Mutating an antibody Fv against a Hyphomicrobiales 10 kDa chaperonin

Target chaperonin sequence: MPSLAEVHQAQMRRAIEKTGEVLTLRRVVPNAPPIEKQVRGRVMGYAPDELAAGISIGERKVILPADEVEASGFPTPLRKGTDRIVVRGTHLTIVEVDDSTRRIGGELVAYEIRASGA

Starting Fv: VH: QVQLVQSGGEVKKPGASVKVSCKASGYTFTSDRISWVRQAPGQGLEWMGWIDPKRGMTNYEQKFQGRVTMTTDTSTGTAYMELRSLTSDDTAVYYCARDRYNRDTGSYYTGMDVWGQGTTVTVSS VL: DIQLTQSPDSLAVSLGERATINCKSSQSVYLKRYKRNLLAWYQQKPGQPPKLLIYWASTRASGVPDRFSGSGSGTDFTLTISSLQAEDVAVYYCQQYRRVPYTFGGGTKVDIK

Predicted starting complex, target first:
Amino acid sequence: MPSLAEVHQAQMRRAIEKTGEVLTLRRVVPNAPPIEKQVRGRVMGYAPDELAAGISIGERKVILPADEVEASGFPTPLRKGTDRIVVRGTHLTIVEVDDSTRRIGGELVAYEIRASGA
Amino acid sequence: QVQLVQSGGEVKKPGASVKVSCKASGYTFTSDRISWVRQAPGQGLEWMGWIDPKRGMTNYEQKFQGRVTMTTDTSTGTAYMELRSLTSDDTAVYYCARDRYNRDTGSYYTGMDVWGQGTTVTVSS
Amino acid sequence: DIQLTQSPDSLAVSLGERATINCKSSQSVYLKRYKRNLLAWYQQKPGQPPKLLIYWASTRASGVPDRFSGSGSGTDFTLTISSLQAEDVAVYYCQQYRRVPYTFGGGTKVDIK
Repeated sequence: MPSLAEVHQAQMRRAIEKTGEVLTLRRVVPNAPPIEKQVRGRVMGYAPDELAAGISIGERKVILPADEVEASGFPTPLRKGTDRIVVRGTHLTIVEVDDSTRRIGGELVAYEIRASGA
Repeated sequence: QVQLVQSGGEVKKPGASVKVSCKASGYTFTSDRISWVRQAPGQGLEWMGWIDPKRGMTNYEQKFQGRVTMTTDTSTGTAYMELRSLTSDDTAVYYCARDRYNRDTGSYYTGMDVWGQGTTVTVSS
Repeated sequence: DIQLTQSPDSLAVSLGERATINCKSSQSVYLKRYKRNLLAWYQQKPGQPPKLLIYWASTRASGVPDRFSGSGSGTDFTLTISSLQAEDVAVYYCQQYRRVPYTFGGGTKVDIK
């Protein structure tokens, strides 16, 4: 029988397959082409109670499966302020990275990212 | 019977582009990725990237980033690889391969199990 | 990037004898979530595309004879041909698919002694 972690991972992947989209993780490298890797993740707005906590309405919550980020070869940890997530051609700057909350058995399942557009 | 059939060989001048096709048959085209791998004369295998037609995404080896574009036409079950700004270092046999993504449980990979016959690209002045 | 080093570069083995090919990766290719080493072995004969022999380090692909086996974990892997046949003369490549970019070993040429 699959473990609880395996079941939860499968459910998250089905949700991302159903409601997610292709995103590009981008890191500028001095004197070299930027590192760009595509991953599938979920992009959404923030709930009213989250906006009341000081998040601006134009910011986006991005959920990225940890194993997809790792498999993509994109460098970790993700860098606030310099790494970007490109959504349908729009560059969003990573403002915060939560790599602590979405864990099962101590293993990171997903990043939750706050990203800001221009 | 699963089969990948590639377009014919090409001779190109430096600075030109080449677009190689890979027609899939015998399986559900969108169920798996297509990887592109090249092999220079007398050399080993070099992975270039993959395209995932179900998810509409690609990932490329960094050295090709910016000069390679991989696309698919799901209505014909055909994958394409375009390499731009060719140099003599790009002379190679180019292969497409079915890259098994073993499904609903995530990143569960079982290798490149079916390969095209290869397309020879020669870049000479 | 994960580099793969194969050894030896070539070997000659008598018909019916054991051939052993090693592949060492610069980083672990083990995927903890699925408890699998994401390492494959391919056979390539002259003028032909590569053929998948082994995936997940030790699982034979469909139609691959029992004399081919893979072993190892983490960073150290071995392909064994338990009783070399004439049709096994080829170049053998290991390949990791744990993370992009996927990389191949340099190849091992196997000949009949």

Structures and binding outcomes alike came from computation, and nothing was measured. H: and L: mark the antibody's heavy and light chains, each numbered sequentially; unprefixed residues are the target's.

The site combined a strand with neighbouring helices. H:M57 rested on V22, Q38 and V39, while H:T58, H:N59 and H:Y60 hydrogen-bonded along the strand at Q38 and K37. H:R55 formed a salt bridge with helical E17. On another helix, L:R33 paired with D67, L:R98 and L:R99 paired with E70, and L:V100 made a backbone hydrogen bond with A71. This design was the first running best.

1. H:G56W rendered the binder less potent in prediction. This CDR-H2 glycine had only grazed V22, and the much larger tryptophan merely grazed V22 and Q38. Elsewhere, L:R33 gained a salt bridge with E107, but L:V100 lost its bond to A71. The ring apparently added bulk without useful packing, and the mutation was dropped.

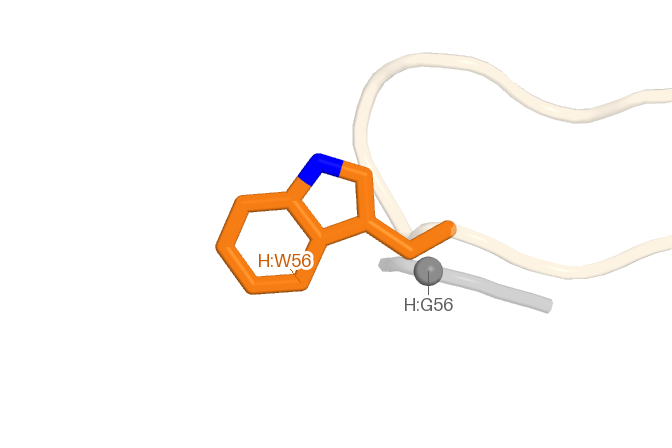
H:G56W, with no target residue near enough to draw; close-ups show the old side chain in gray, the new in orange and target residues in blue. Only one of the repeated predictions is pictured each time, with dashes for its possible hydrogen bonds; the text counts only contacts that most of the models share.

2. For H:T105S, the computed change in binding was essentially none. Neither threonine nor serine at this CDR-H3 position held a steady target contact, so the missing methyl group probably mattered little. Threonine stayed.

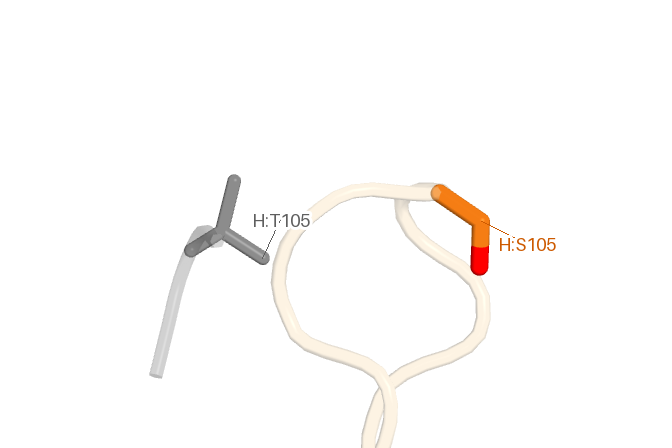
H:T105S, with the old binder overlaid on the new pose and no target residue within drawing range.

3. With L:R99H, predicted binding went down. The CDR-L3 arginine had packed against E70 and formed a salt bridge with it, whereas the shorter, mostly neutral histidine only brushed it. L:R33 picked up a bridge to E70, but the L:V100 bond to A71 disappeared, suggesting that the ring sat poorly beside this helix. It was not kept.

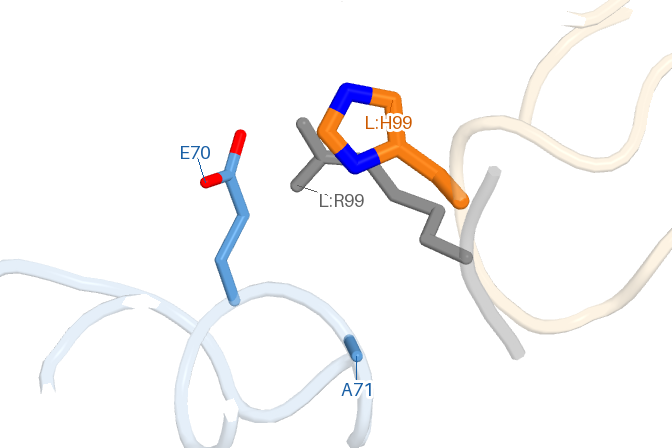
L:R99H beside E70 and A71.

4. After H:S107D, the binder showed predicted parity in affinity with the running best. The CDR-H3 serine had no lasting contact, and the aspartate formed a salt bridge with R13. The cost of taking two charges out of water may have cancelled their attraction. Serine was retained.

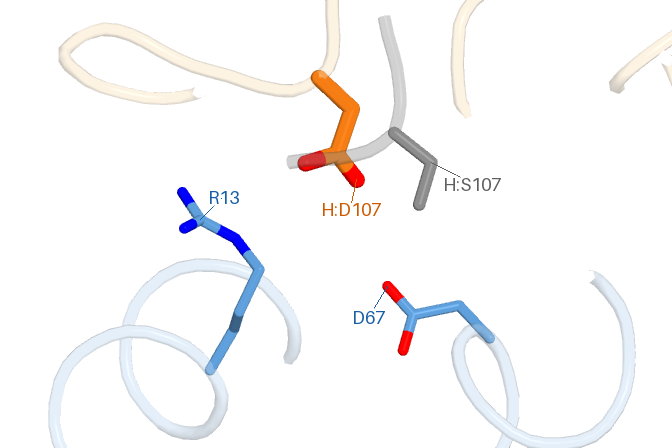
H:S107D with R13 and D67, the old binder overlaid on the new pose.

5. H:N59F rendered the binder far less potent in the model. The CDR-H2 asparagine had packed on Q38 and hydrogen-bonded to its backbone; with phenylalanine, the complex could not be placed with confidence. A large ring cannot supply that hydrogen bond and may also have crowded the strand. It was discarded.

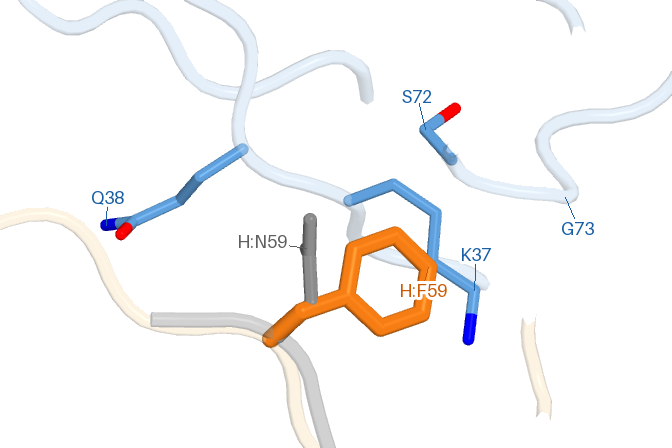
H:N59F near K37, Q38, S72 and G73, the variant overlaid on the earlier design's pose.

6. For H:T105Q, the computed difference in binding was negligible. Glutamine is longer than threonine, but it likewise found no steady partner on the target. The running best stood.

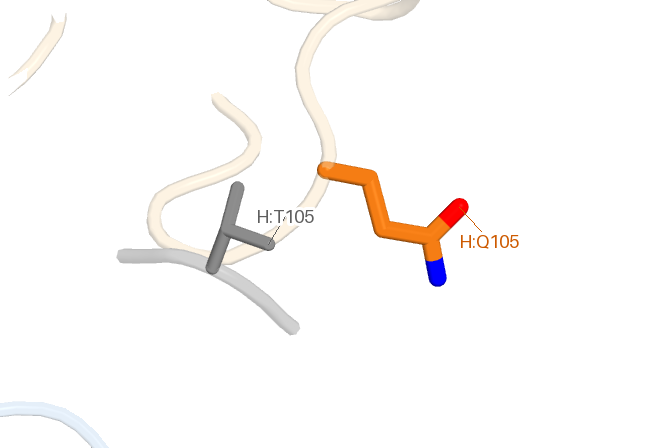
H:T105Q, with the old binder overlaid on the new pose and no target residue near enough to show.

7. With H:N59S, predicted binding went down sharply. Again no reliable pose emerged, although serine is small and polar. Crowding could not explain both replacements, so the likelier requirement was asparagine's particular reach and amide group, which met the Q38 backbone. Asparagine stayed.

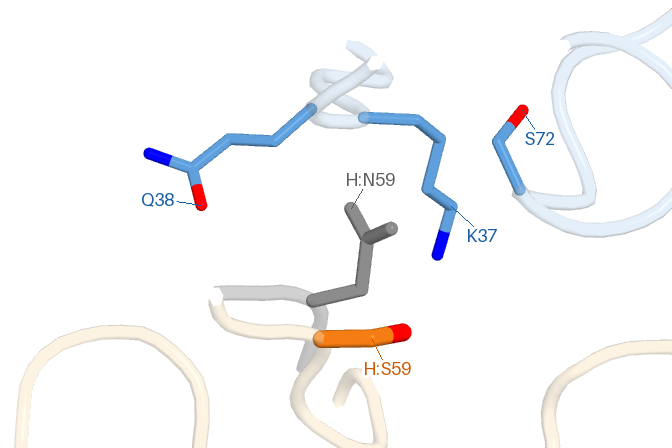
H:N59S near K37, Q38 and S72.

8. After L:R99Q, the binder showed a predicted gain in affinity over the running best. Glutamine gave up the salt bridge to E70 and packed on A71 instead. Both histidine and glutamine had lost that bridge, with opposite results, so fit probably mattered more than charge here. A flexible, neutral amide may have suited the helix while L:R98 still paired with E70. This became the running best.

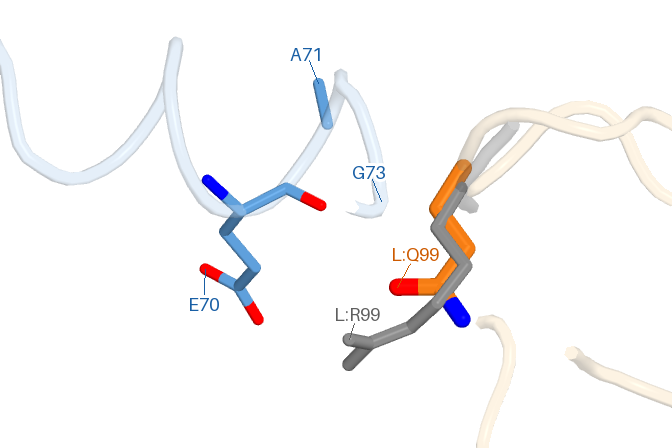
L:R99Q with E70, A71 and G73.

9. H:T105H rendered the binder neither more nor less potent in prediction. Histidine, like threonine, made no persistent target contact. A nearby salt bridge between H:R103 and E68 vanished at no evident cost. The mutation was set aside.

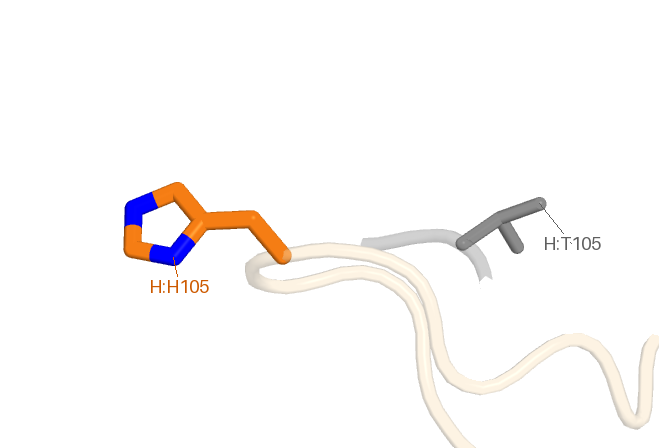
H:T105H, with the old binder overlaid on the new pose and no target residue close enough to draw.

10. For H:Y101S, computed binding was about unchanged. This CDR-H3 tyrosine had only skimmed E68, and serine had no steady contact. The ring therefore seemed to contribute little to the interface. Tyrosine remained.

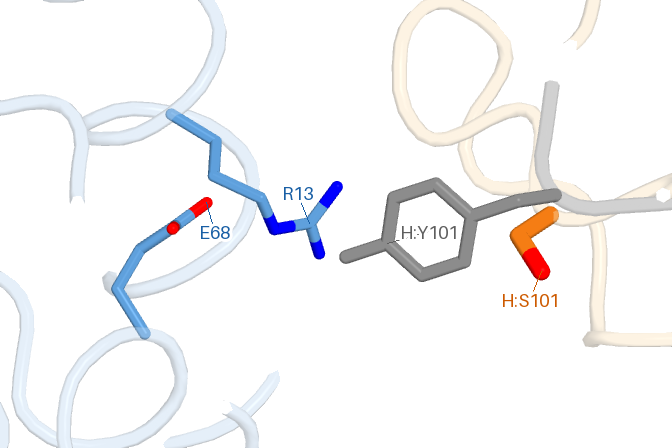
H:Y101S with R13 and E68.

11. With L:R98S, predicted binding fell steeply. Arginine had packed on E70 and paired with its charge, while serine barely reached A71. L:Q99 also lost its packing on A71, and a new bridge from L:R33 to E70 did not make up the loss. The long, positive side chain at L:98 appeared to anchor CDR-L3, and it was retained.

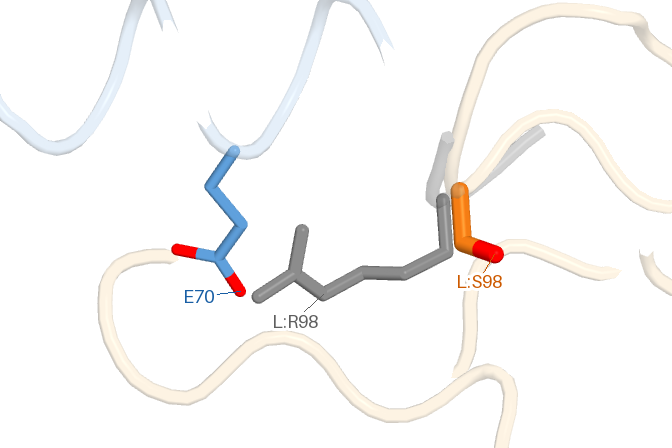
L:R98S beside E70.

12. After L:R33F, predicted affinity was level with the running best. The CDR-L1 arginine had formed a salt bridge with D67 but also lay against the like-charged R13. Phenylalanine packed on E6 and Q9 instead. Losing an attraction and a repulsion together may have been an even trade. Arginine stayed.

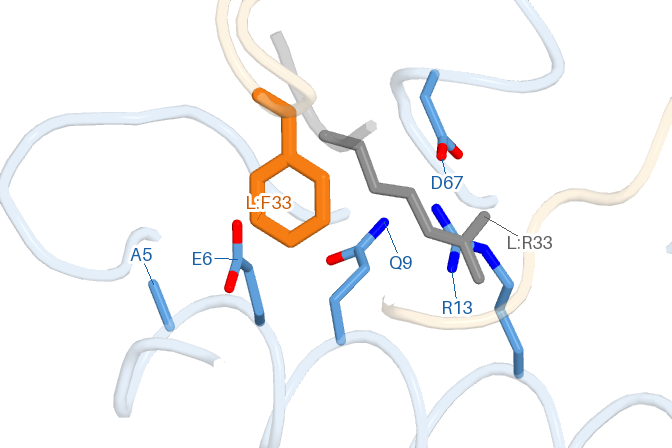
L:R33F with A5, E6, Q9, R13 and D67.

13. H:T58S+H:T105H rendered the binder more potent in prediction. Serine kept threonine's backbone hydrogen bond to Q38, and histidine again had no steady contact. H:T105H alone had been neutral on this same running best in step 9, which pointed to H:T58S, although a joint effect remained possible. The contacts did not explain the gain. Both mutations were carried forward.

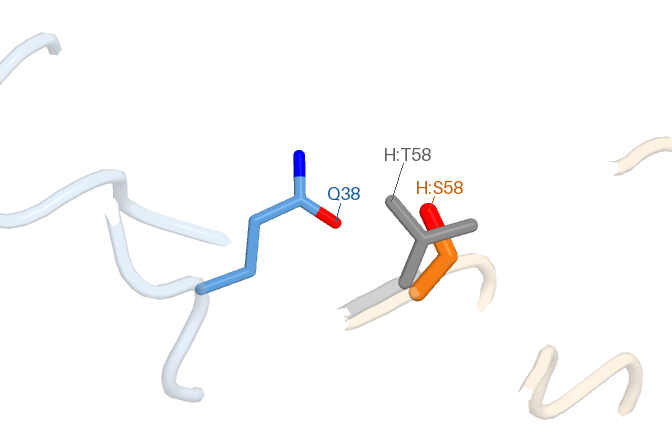
H:T58S beside Q38.

14. For H:R55F, the computed change in binding was an increase. The CDR-H2 arginine had formed salt bridges with E17 and E68 but sat near the positive R13 and R40. Phenylalanine packed on K18, T19, V22 and R40. Alongside it, H:K54 gained a hydrogen bond to the K18 backbone and H:M57 gained packing on R40. A neutral ring probably suited the nonpolar parts of these side chains and relieved repulsion, outweighing the lost bridges. This became the running best.

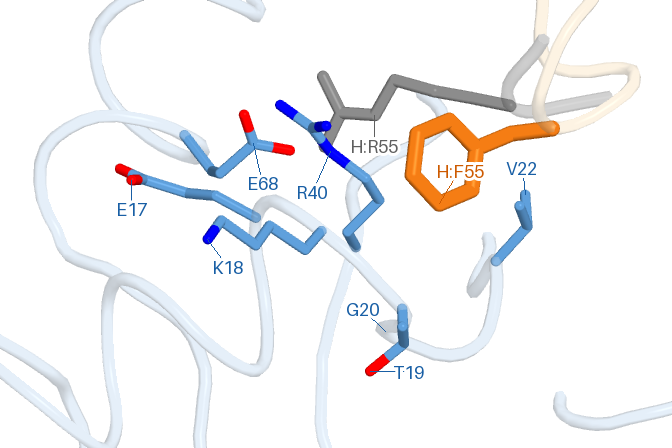
H:R55F among E17, K18, T19, G20, V22, R40 and E68.

15. With H:K54S+H:S58T, predicted binding dropped a long way. Lysine's bond to the K18 backbone was lost, and serine only grazed R40. Threonine kept the backbone bond to Q38 and added another hydrogen bond to it. The pose shifted, taking H:F55 off K18 and T19 and H:N59 off K37, though H:D52 gained a salt bridge with R40. The lysine may have helped seat the ring, but the two mutations could not be separated. Neither was kept.

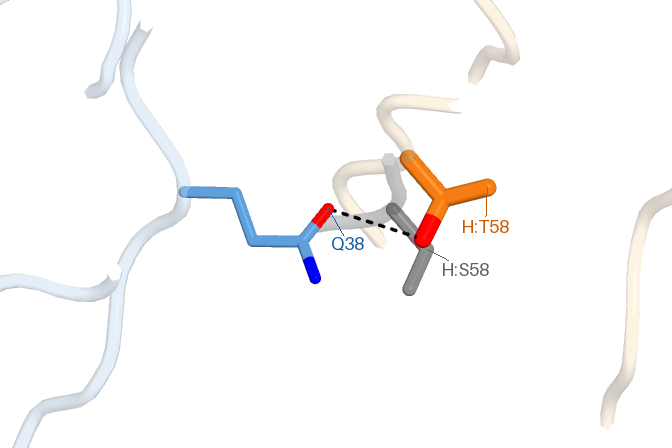
H:S58T beside Q38.

16. After L:K32Y+L:R98Y, the binder showed a predicted loss in affinity relative to the running best. In CDR-L1, L:Y32 still packed on E107 but lacked lysine's salt bridge. L:Y98 packed on E70 and hydrogen-bonded to it, replacing another salt bridge. The pose moved, and H:K54 and H:F55 lost their hold on K18. Neutral rings seemed poorer partners for these glutamates, though neither mutation was tested alone. Both were dropped.

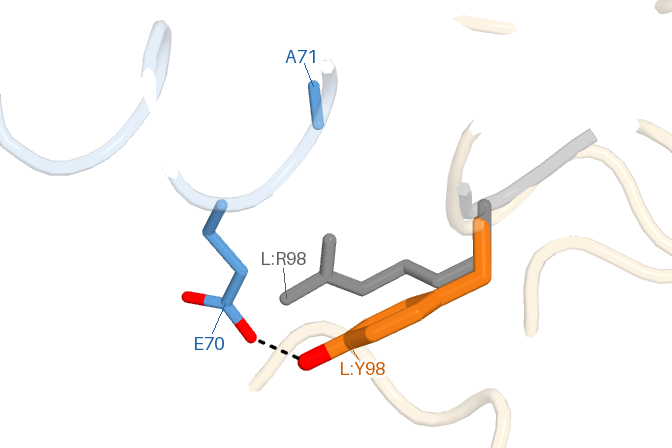
L:R98Y with E70 and A71.

17. H:M57D+H:S58I rendered the binder much less potent in the model. Methionine had packed across V22, Q38, V39 and R40, and serine had bonded to Q38 through the backbone. The variant had no dependable pose. Aspartate may have put charge on a nonpolar patch, or branched isoleucine may have disturbed the fit along the strand; their effects were not resolved. Neither was carried forward.

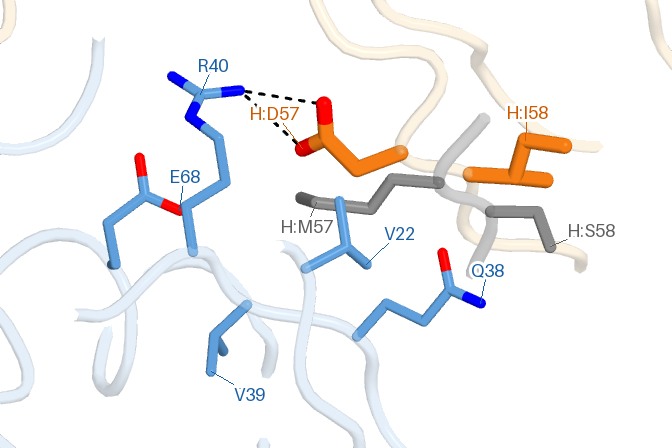
H:M57D+H:S58I with V22, Q38, V39, R40 and E68.

The overall best was the design from step 14, carrying H:R55F+H:T58S+H:T105H+L:R99Q. It was predicted to bind far better than the start, with a confidently modelled interface.

Final Fv: VH: QVQLVQSGGEVKKPGASVKVSCKASGYTFTSDRISWVRQAPGQGLEWMGWIDPKFGMSNYEQKFQGRVTMTTDTSTGTAYMELRSLTSDDTAVYYCARDRYNRDHGSYYTGMDVWGQGTTVTVSS VL: DIQLTQSPDSLAVSLGERATINCKSSQSVYLKRYKRNLLAWYQQKPGQPPKLLIYWASTRASGVPDRFSGSGSGTDFTLTISSLQAEDVAVYYCQQYRQVPYTFGGGTKVDIK

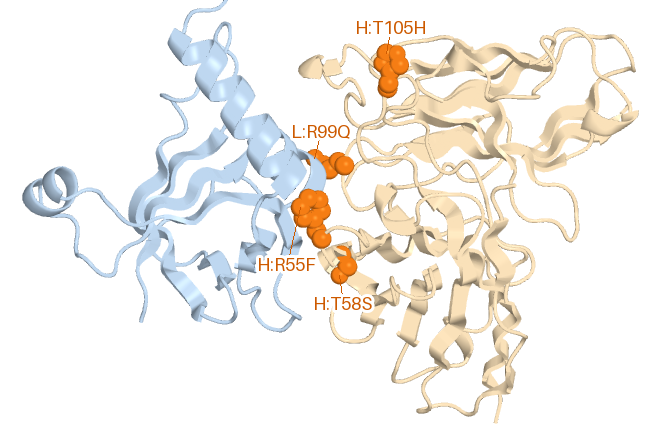
The whole final complex, with the target in pale blue, the binder in pale orange and side chains that differ from the start as orange spheres.

On this target, the predictions favored a CDR-H2 closely fitted to the K37–R40 strand. That meant asparagine at H:59 for the Q38 backbone, with backbone bonds from H:58 and H:Y60 on either side, and probably a small serine at H:58. They favored nonpolar packing around V22 and R40, through an aromatic ring at H:55 and the methionine at H:57. Support for H:M57, and for H:K54 reaching the K18 backbone, came only from paired mutations.

In the light chain, they favored arginine at L:98 against E70 and a neutral glutamine at L:99, which in the final model bonded to the E70 backbone and packed on G73. The L:V100 bond to A71 and, less certainly, the L:K32 bridge to E107 looked worth preserving.

The predictions argued against replacing H:N59, shortening L:R98, placing tryptophan at H:56 or histidine at L:99, and keeping a positive charge at H:55 between R13 and R40. Single changes at H:101, H:105, H:107 and L:33 made little difference, and an extra salt bridge did not by itself improve predicted binding.